# Edits to an antibody Fv directed at a DUF4258 domain-containing protein

The target was a bacterial DUF4258 domain-containing protein.

Target sequence: MARRDFEYLSELYDIETIAQGTGVRARHILNRQFGKKYKWFKKKGKALIQYSDGRIVEAEIHWFEARGIGRVDEKSIKELN

Starting Fv, numbered sequentially along each chain: VH: EVQLVQSGAEVKKPGESLKISCKGSGYTNTDHHMGWVRQMPGKGLEWMGIIYLADSDTRYSPSFQGQVTISADKSITTAYLQWSSLKASDTAMYYCARESFITRTRLGYWGQGTLVTVSS VL: DIVMTQTPLSSPVTLGQPASISCRSSQSLLDIDGDNMLSWLQQRPGQPPRLLIYKASKRVSGVPDRFSGSGAGTDFTLKISRVEAEDVGVYYCMQDAGTPITFGGGTKVEIK

Folding the sequences together gives this model.
């Protein structure tokens, strides 16, 4: 399950683009929220994180980003242990 | 750990060109922003612009648009700040800063600074 | 451009006493994730800036807990609960909600 209740303990690594432009299904919602059209990327990467319950795990993080906005909607998708 | 090492201090005359550098180390990806900040003697911080290393997408402060060139060489994780013709008013400390994913800030890690002195 | 207004310009403080620094933005710094994109930087004499506080209230690892940030939207405060000699320097607020990135004018904290 995707979780948002975490803090990073390391920088992101193994960063990959998994979708961009018209391949980002959330782009219309994101553009509505930011009030104009941007080129959106969906990306993933890995980091050491700590959940609010104190657990420390290595996880795969997903997010959206656009140049001029930065990263939004960061989620922990998968624990890599 | 993320470290930024800038090129050494420069003493220049008006009209000369200059290119200073900022090399990132302690990590391997280029999917991050790196920015340049000017601090004139005795003054505050001024954002000059920012570059995304992986694709060289560059955004300038309106005050610096057309005054400097920001570029990058992602193969060595290095950003550059460049003047074609220096003025005495370019005398300042120049900092680079790298995006921090931990803090979600585009200027989270800071280099040591490069002092540029331009005098006749 | 988002204008950042910082007060006071100078904060002379007796050792061990509190200091409080205000930062106001010309527009809200709240992003779509509900985070206030306001950071506080410390610049000690002769040193580069360093990040102290991010997302208005979160301390960077290794920053002493005498530093605290608060505020939301357009009004933000940095407090030092008990000023120590090593806290002398200039403090800047910085917004990362928009482009260009903008800074407050700085507040010099010094021991009187």
């Amino acid at each position: 399950m995707a979780r948002r209740d975490f803090e990073y303990l390391s920088e992101l690594y193994d960063i990959e683009t998994i979708a961009q432009g018209t391949g980002v299904r959330a782009r219309h919602i994101l553009n509505r929220q930011f009030g104009k059209k941007y080129k959106w990327f969906k990306k993933k990467g890995k980091a050491l994180i700590q959940y609010s319950d104190g657990r420390i795990v290595e996880a795969e993080i997903h997010w959206f980003e656009a140049r001029g906005i930065g990263r939004v909607d960061e989620k922990s998708i998968k624990e890599l242990n | 750990e993320v470290q930024l090492v800038q090129s050494g201090a420069e003493v220049k005359k008006p009209g000369e060109s200059l290119k200073i550098s900022c090399k990132g180390s302690g990590y391997t990806n280029t999917d991050h922003h790196m920015g340049w900040v000017r601090q004139m003697p005795g003054k505050g911080l001024e954002w000059m612009g920012i570059i995304y290393l992986a694709d060289s997408d560059t955004r300038y402060s309106p005050s610096f648009q057309g005054q400097v060139t920001i570029s990058a060489d992602k193969s060595i994780t290095t950003a550059y700040l460049q003047w074609s013709s220096l003025k005495a008013s370019d005398t300042a400390m120049y900092y680079c800063a790298r995006e921090s994913f931990i803090t979600r800030t585009r200027l989270g890690y800071w280099g040591q600074g490069t002092l540029v002195t331009v005098s006749s | 451009d988002i204008v950042m207004t910082q007060t006071p310009l100078s904060s002379p403080v007796t050792l061990g006493q509190p200091a409080s620094i205000s930062c106001r933005s010309s527009q809200s710094l709240l992003d779509i994730d509900g985070d206030n994109m306001l950071s506080w930087l410390q610049q000690r004499p002769g040193q580069p800036p360093r990040l102290l506080i991010y997302k208005a209230s979160k301390r960077v690892s290794g920053v002493p807990d005498r530093f605290s940030g608060s505020g939301a939207g357009t009004d933000f405060t940095l407090k030092i609960s008990r000023v120590e000699a090593e806290d002398v320097g200039v403090y800047y607020c910085m917004q990362d909600a928009g482009t260009p990135i903008t800074f407050g004018g700085g507040t010099k904290v010094e021991i009187k």

All structures, and the effect of every edit, were inferred from computational predictions rather than measured.

## Light CDR1 and the heavy-chain loops

After light Asp33His, the Fv was predicted to bind about as before. The aspartate had hydrogen-bonded to the backbone of target Asp73, close to that residue's like charge, whereas histidine bonded to the backbone of target Arg71. Any relief of repulsion may have been offset by losses elsewhere, including the salt bridge from heavy Glu99 to target Arg71. The starting design remained the current lead.

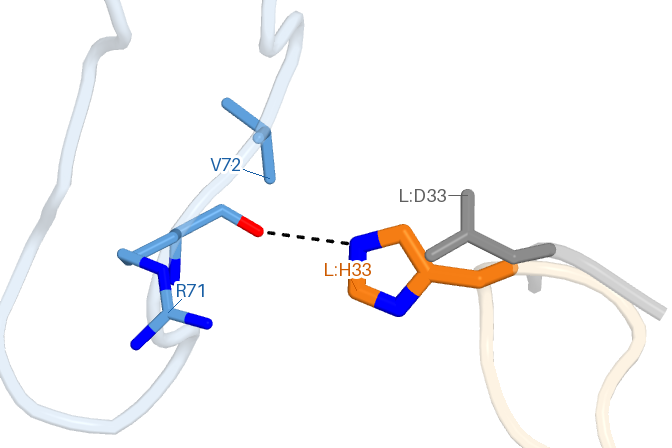
Light Asp33His beside target Arg71 and Val72, with the earlier binder laid onto the new pose (old side chain gray, new one orange, target residues blue). Dashes in these pictures mark polar contacts in a single prediction; the text goes by what most predictions agree on, which may be fewer bonds.

Against the target, light Ile32Leu made for an essentially unchanged binder in the predictions and was not kept. Leucine still lay against target Gln33 and Phe34 but gave up Val72, suggesting that the exact shape of this hydrophobic side chain mattered little.

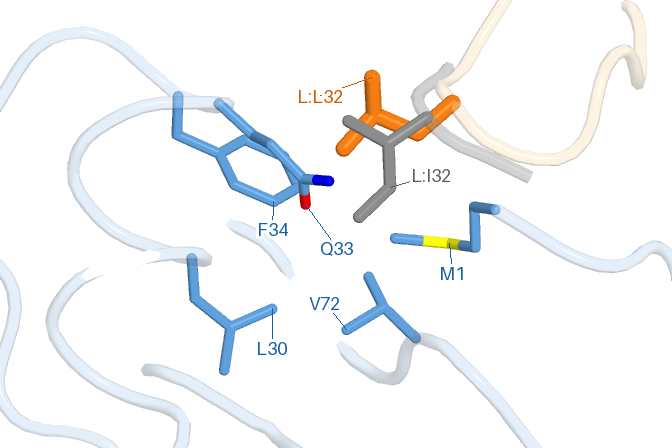
Light Ile32Leu with target Met1, Leu30, Gln33, Phe34 and Val72.

With heavy Arg59Glu + heavy Ile102Tyr, the modelled association deteriorated sharply, and the pair was discarded. Heavy Arg59 had rested against target Arg67, and heavy Ile102 against target Tyr8, Ser10 and Glu11. The mutant could not be placed reliably on the target, so its contacts were unknown, and neither edit could be blamed alone.

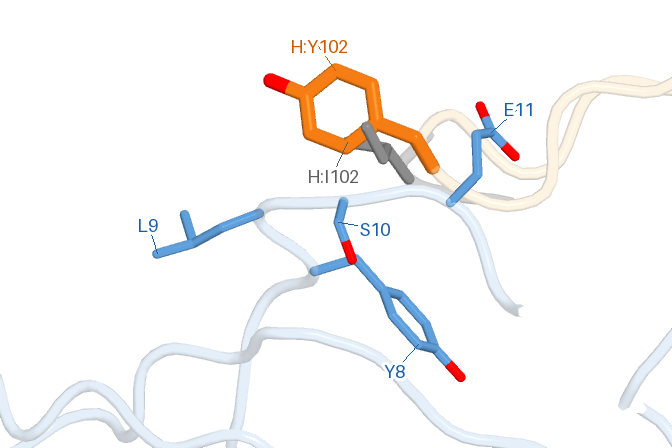
Heavy Ile102Tyr with target Tyr8, Leu9, Ser10 and Glu11.

In the computational screen, heavy Asn29Leu was predicted to leave binding about the same. Asparagine had only grazed target Leu12 and Ile15, and leucine made no lasting contact. The Fv shifted, and heavy Asp31 traded its Ile15 contact and Lys43 salt bridge for hydrogen bonds to Thr17 and Lys43 on the target. The changes apparently balanced, and the edit was not retained.

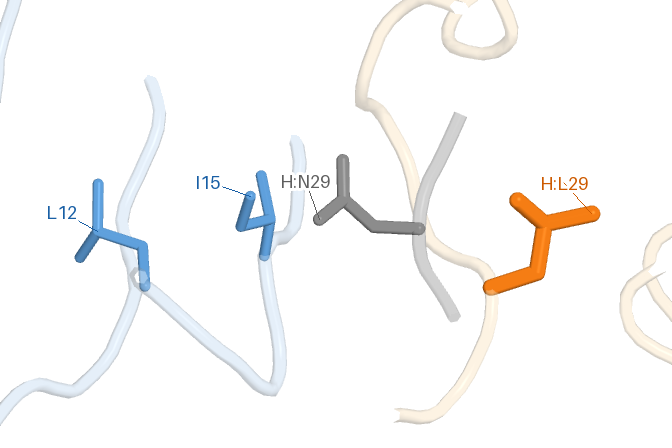
Heavy Asn29Leu with target Leu12 and Ile15.

## Heavy CDR3 and the surrounding loops

Grafting heavy Arg104Asn onto the current lead greatly improved its predicted grip, and the mutant became the current lead. Asparagine kept the hydrogen bond to the backbone of target Arg71 and also packed against that residue, although heavy Glu99 lost its salt bridge there. Heavy His33 gained contacts with target Arg67 and Gly68, and heavy Arg106 with target Gly70. A short, neutral side chain plausibly let these loops settle against an arginine-rich stretch of the target.

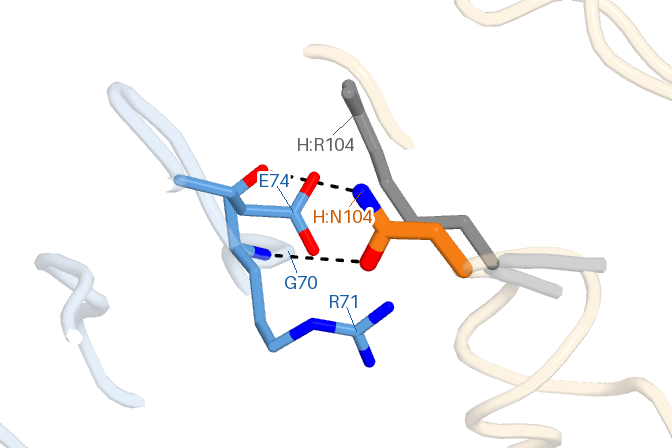
Heavy Arg104Asn with target Gly70, Arg71 and Glu74.

After heavy Phe101Leu, the Fv was expected to bind more loosely, and the edit was dropped. Phenylalanine had covered target Glu11, Leu12 and Ile15, with its backbone bonded to target Arg71. Leucine touched target Tyr8 and Leu12 and made a backbone bond to target Glu11. The pose shifted and heavy His33 lost its new contacts, so a flat ring here may have helped to position the Fv.

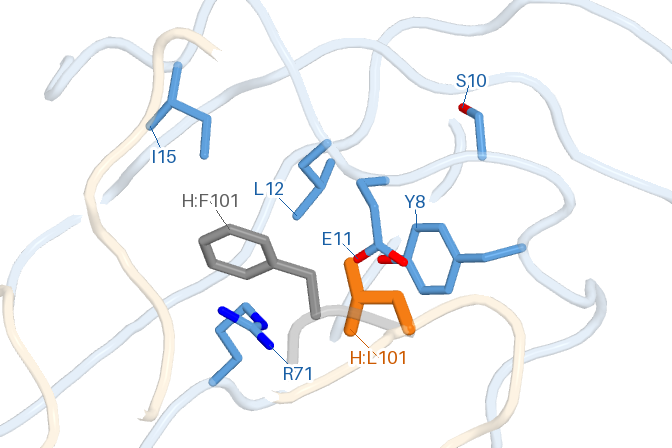
Heavy Phe101Leu with target Tyr8, Ser10, Glu11, Leu12, Ile15 and Arg71.

Heavy Tyr52Phe + heavy Tyr109Leu made for a worse predicted binder and was set aside. Heavy Phe52 still lay against target Arg67 but, lacking a hydroxyl, lost the hydrogen bond to target Lys43. Heavy Leu109 offered nothing in place of the tyrosine's bond to target Glu11. Either loss could have been responsible.

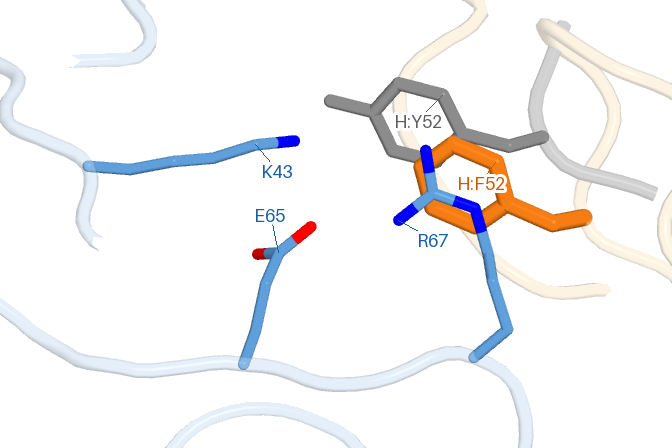
Heavy Tyr52Phe with target Lys43, Glu65 and Arg67.

With heavy Ile102Thr + light Asp96Ile, the computed association became far weaker, and neither edit was kept. Heavy Ile102 had contacted target Ser10 and Glu11, while light Asp96 had no consistent target partner. No dependable binding arrangement emerged. The loss of hydrophobic bulk at heavy position 102 was a possible cause, but so was an indirect effect of the light-chain edit.

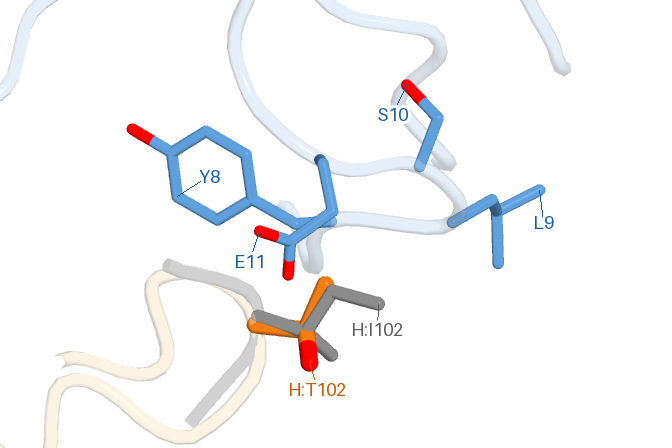
Heavy Ile102Thr with target Tyr8 through Glu11, the mutant laid onto the earlier design's pose.

## The light-chain loops

Light Asp31Leu + light Ala56Gly was predicted to strengthen binding, and both edits were carried forward. The aspartate had merely brushed target Val72, whereas leucine packed against target Phe34. Light Asp33 also no longer held its charge near those of target Asp73 and Glu74. Light position 56 made no regular target contact in either form, so the new hydrophobic contact was the likelier explanation, though the edits were never separated.

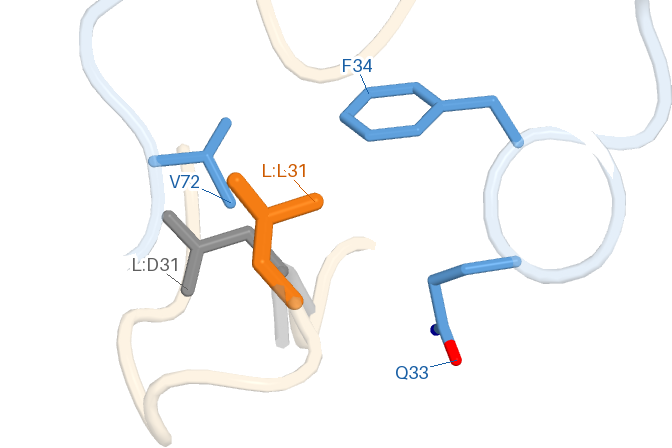
Light Asp31Leu with target Gln33, Phe34 and Val72.

Adding light Ala97Tyr to the current lead tightened its modelled grip, and the edit was retained. Alanine had scarcely reached target Phe34 and Ile69. Tyrosine packed against target Gln33 and Phe34 and hydrogen-bonded to both the side chain and backbone of that glutamine. Its reach and polar tip apparently outweighed a lost bond between light Thr99 and target Tyr38.

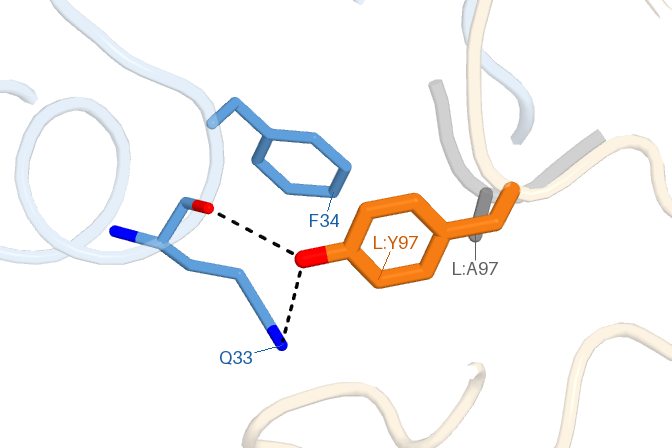
Light Ala97Tyr with target Gln33 and Phe34.

## Heavy CDR3 and light CDR1

After heavy Arg106His, the Fv was predicted to bind far more loosely, so arginine stayed. It had lain against target Gly70, whereas histidine met target Ile69, and heavy His33 stopped packing against target Gly68. The long, flexible arginine may have fitted this loop better, but such modest contact changes did not fully explain the size of the drop.

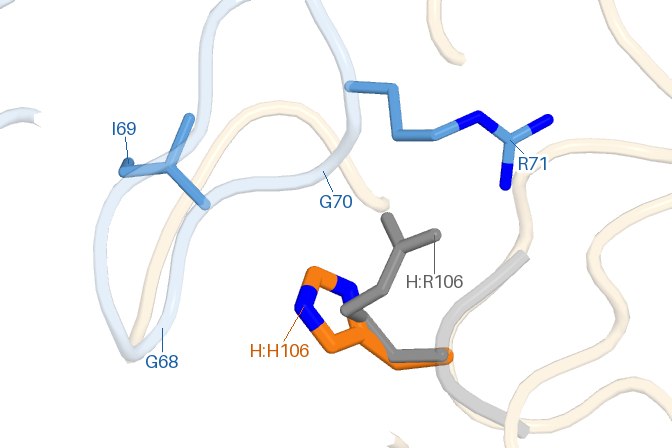
Heavy Arg106His with target Gly68, Ile69, Gly70 and Arg71.

Against the target, heavy Tyr109Phe + light Asp35Leu gave a poorer computed binder and was not adopted. Heavy position 109 lost its hydrogen bond and packing with target Glu11, and heavy Phe101 lost its backbone bond to the same glutamate. The light-chain edit removed a like charge near target Glu74, leaving a leucine that only skimmed target Arg4. Both mutants lacking heavy Tyr109 had thus fared worse, suggesting a role for its hydroxyl, although each carried a second edit.

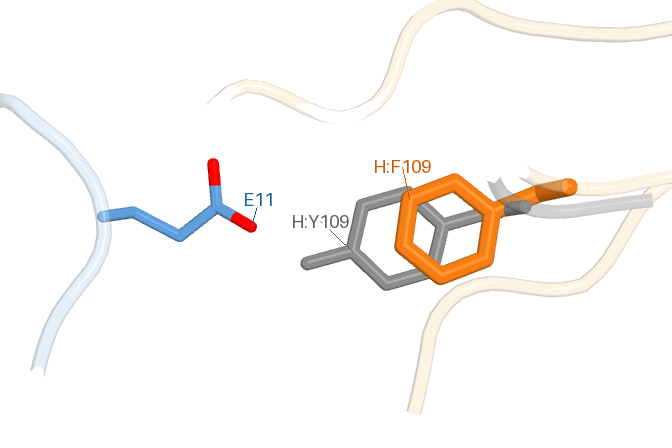
Heavy Tyr109Phe with target Glu11.

With light Ile32Trp, the predicted association seemed to hold, and the current lead stood. Isoleucine had touched target Met1, Gln33 and Val72. Tryptophan spread over target Ile29, Leu30, Val72 and Asp73 and kept the backbone bond to target Gln33. As with leucine earlier, different hydrophobic packing brought no clear advantage.

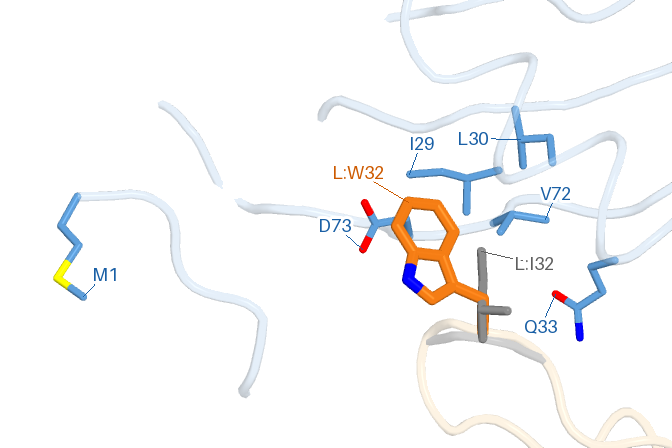
Light Ile32Trp with target Met1, Ile29, Leu30, Gln33, Val72 and Asp73.

In the screen, heavy Phe101His was predicted to strengthen binding, and the mutant became the current lead. Histidine gave up target Ile15 but preserved the packing against target Glu11 and Leu12 and the backbone bonds to target Glu11 and Arg71. It added hydrogen bonds to the target's Glu11 side chain and Leu12 backbone, while heavy Val2 and Ile102 gained contacts with that glutamate. Unlike leucine, histidine offered a flat ring with polar atoms, which probably suited this partly charged site.

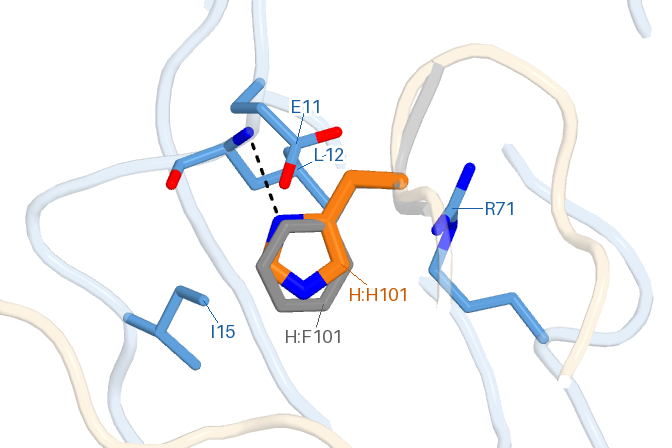
Heavy Phe101His with target Glu11, Leu12, Ile15 and Arg71.

Grafting heavy Asn104Arg onto the current lead greatly loosened its predicted grip, and asparagine was kept. Arginine maintained both contacts with target Arg71 and even added a salt bridge to target Glu74. However, heavy His33 lost its bond to target Gly68, and heavy Arg106 moved from target Gly70 to Gly68 and Ile69. This mirrored the forward edit, suggesting that asparagine's advantage lay in the fit of the surrounding residues more than in its own contacts.

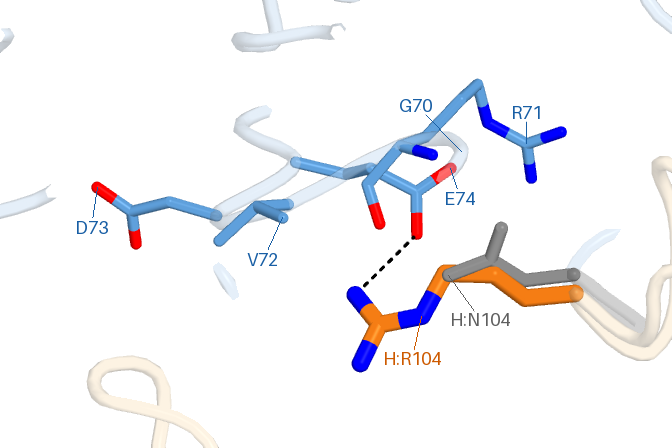
Heavy Asn104Arg with target Gly70 through Glu74.

## The interface as a whole

The best design carried heavy Phe101His + heavy Arg104Asn + light Asp31Leu + light Ala56Gly + light Ala97Tyr. It had a confidently modelled interface and was predicted to bind far better than the starting Fv.

Final sequence: VH: EVQLVQSGAEVKKPGESLKISCKGSGYTNTDHHMGWVRQMPGKGLEWMGIIYLADSDTRYSPSFQGQVTISADKSITTAYLQWSSLKASDTAMYYCARESHITNTRLGYWGQGTLVTVSS VL: DIVMTQTPLSSPVTLGQPASISCRSSQSLLLIDGDNMLSWLQQRPGQPPRLLIYKGSKRVSGVPDRFSGSGAGTDFTLKISRVEAEDVGVYYCMQDYGTPITFGGGTKVEIK

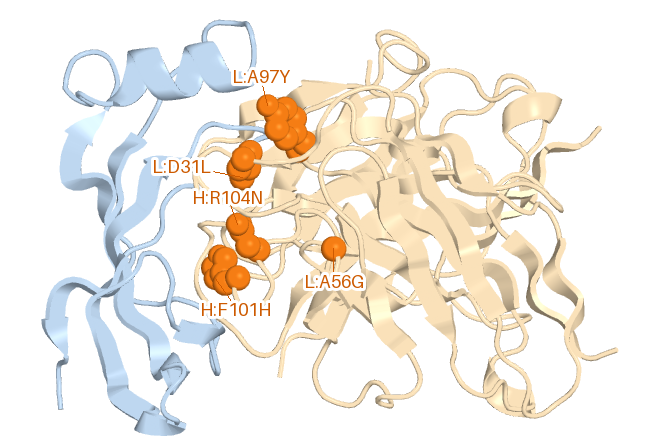
The final complex, with the target pale blue, the Fv pale orange and side chains that differ from the start as orange spheres.

The predictions favored a heavy CDR3 that bridged two target loops, one around Glu11 and the other spanning Gly68 to Arg71. Single edits supported a hydrogen-bonding ring at heavy position 101, a short neutral amide at 104 and arginine at 106. Paired edits suggested, less firmly, keeping the hydrophobic heavy Ile102 and the hydroxyls of heavy Tyr52 and Tyr109.

At the target helix bearing Gln33 and Phe34, the predictions favored tyrosine at light position 97 and probably leucine at light position 31, while light position 32 accepted all three hydrophobic residues tried. They disfavored leucine at heavy position 101, histidine at heavy position 106 and arginine at heavy position 104, even when that arginine offered an extra salt bridge.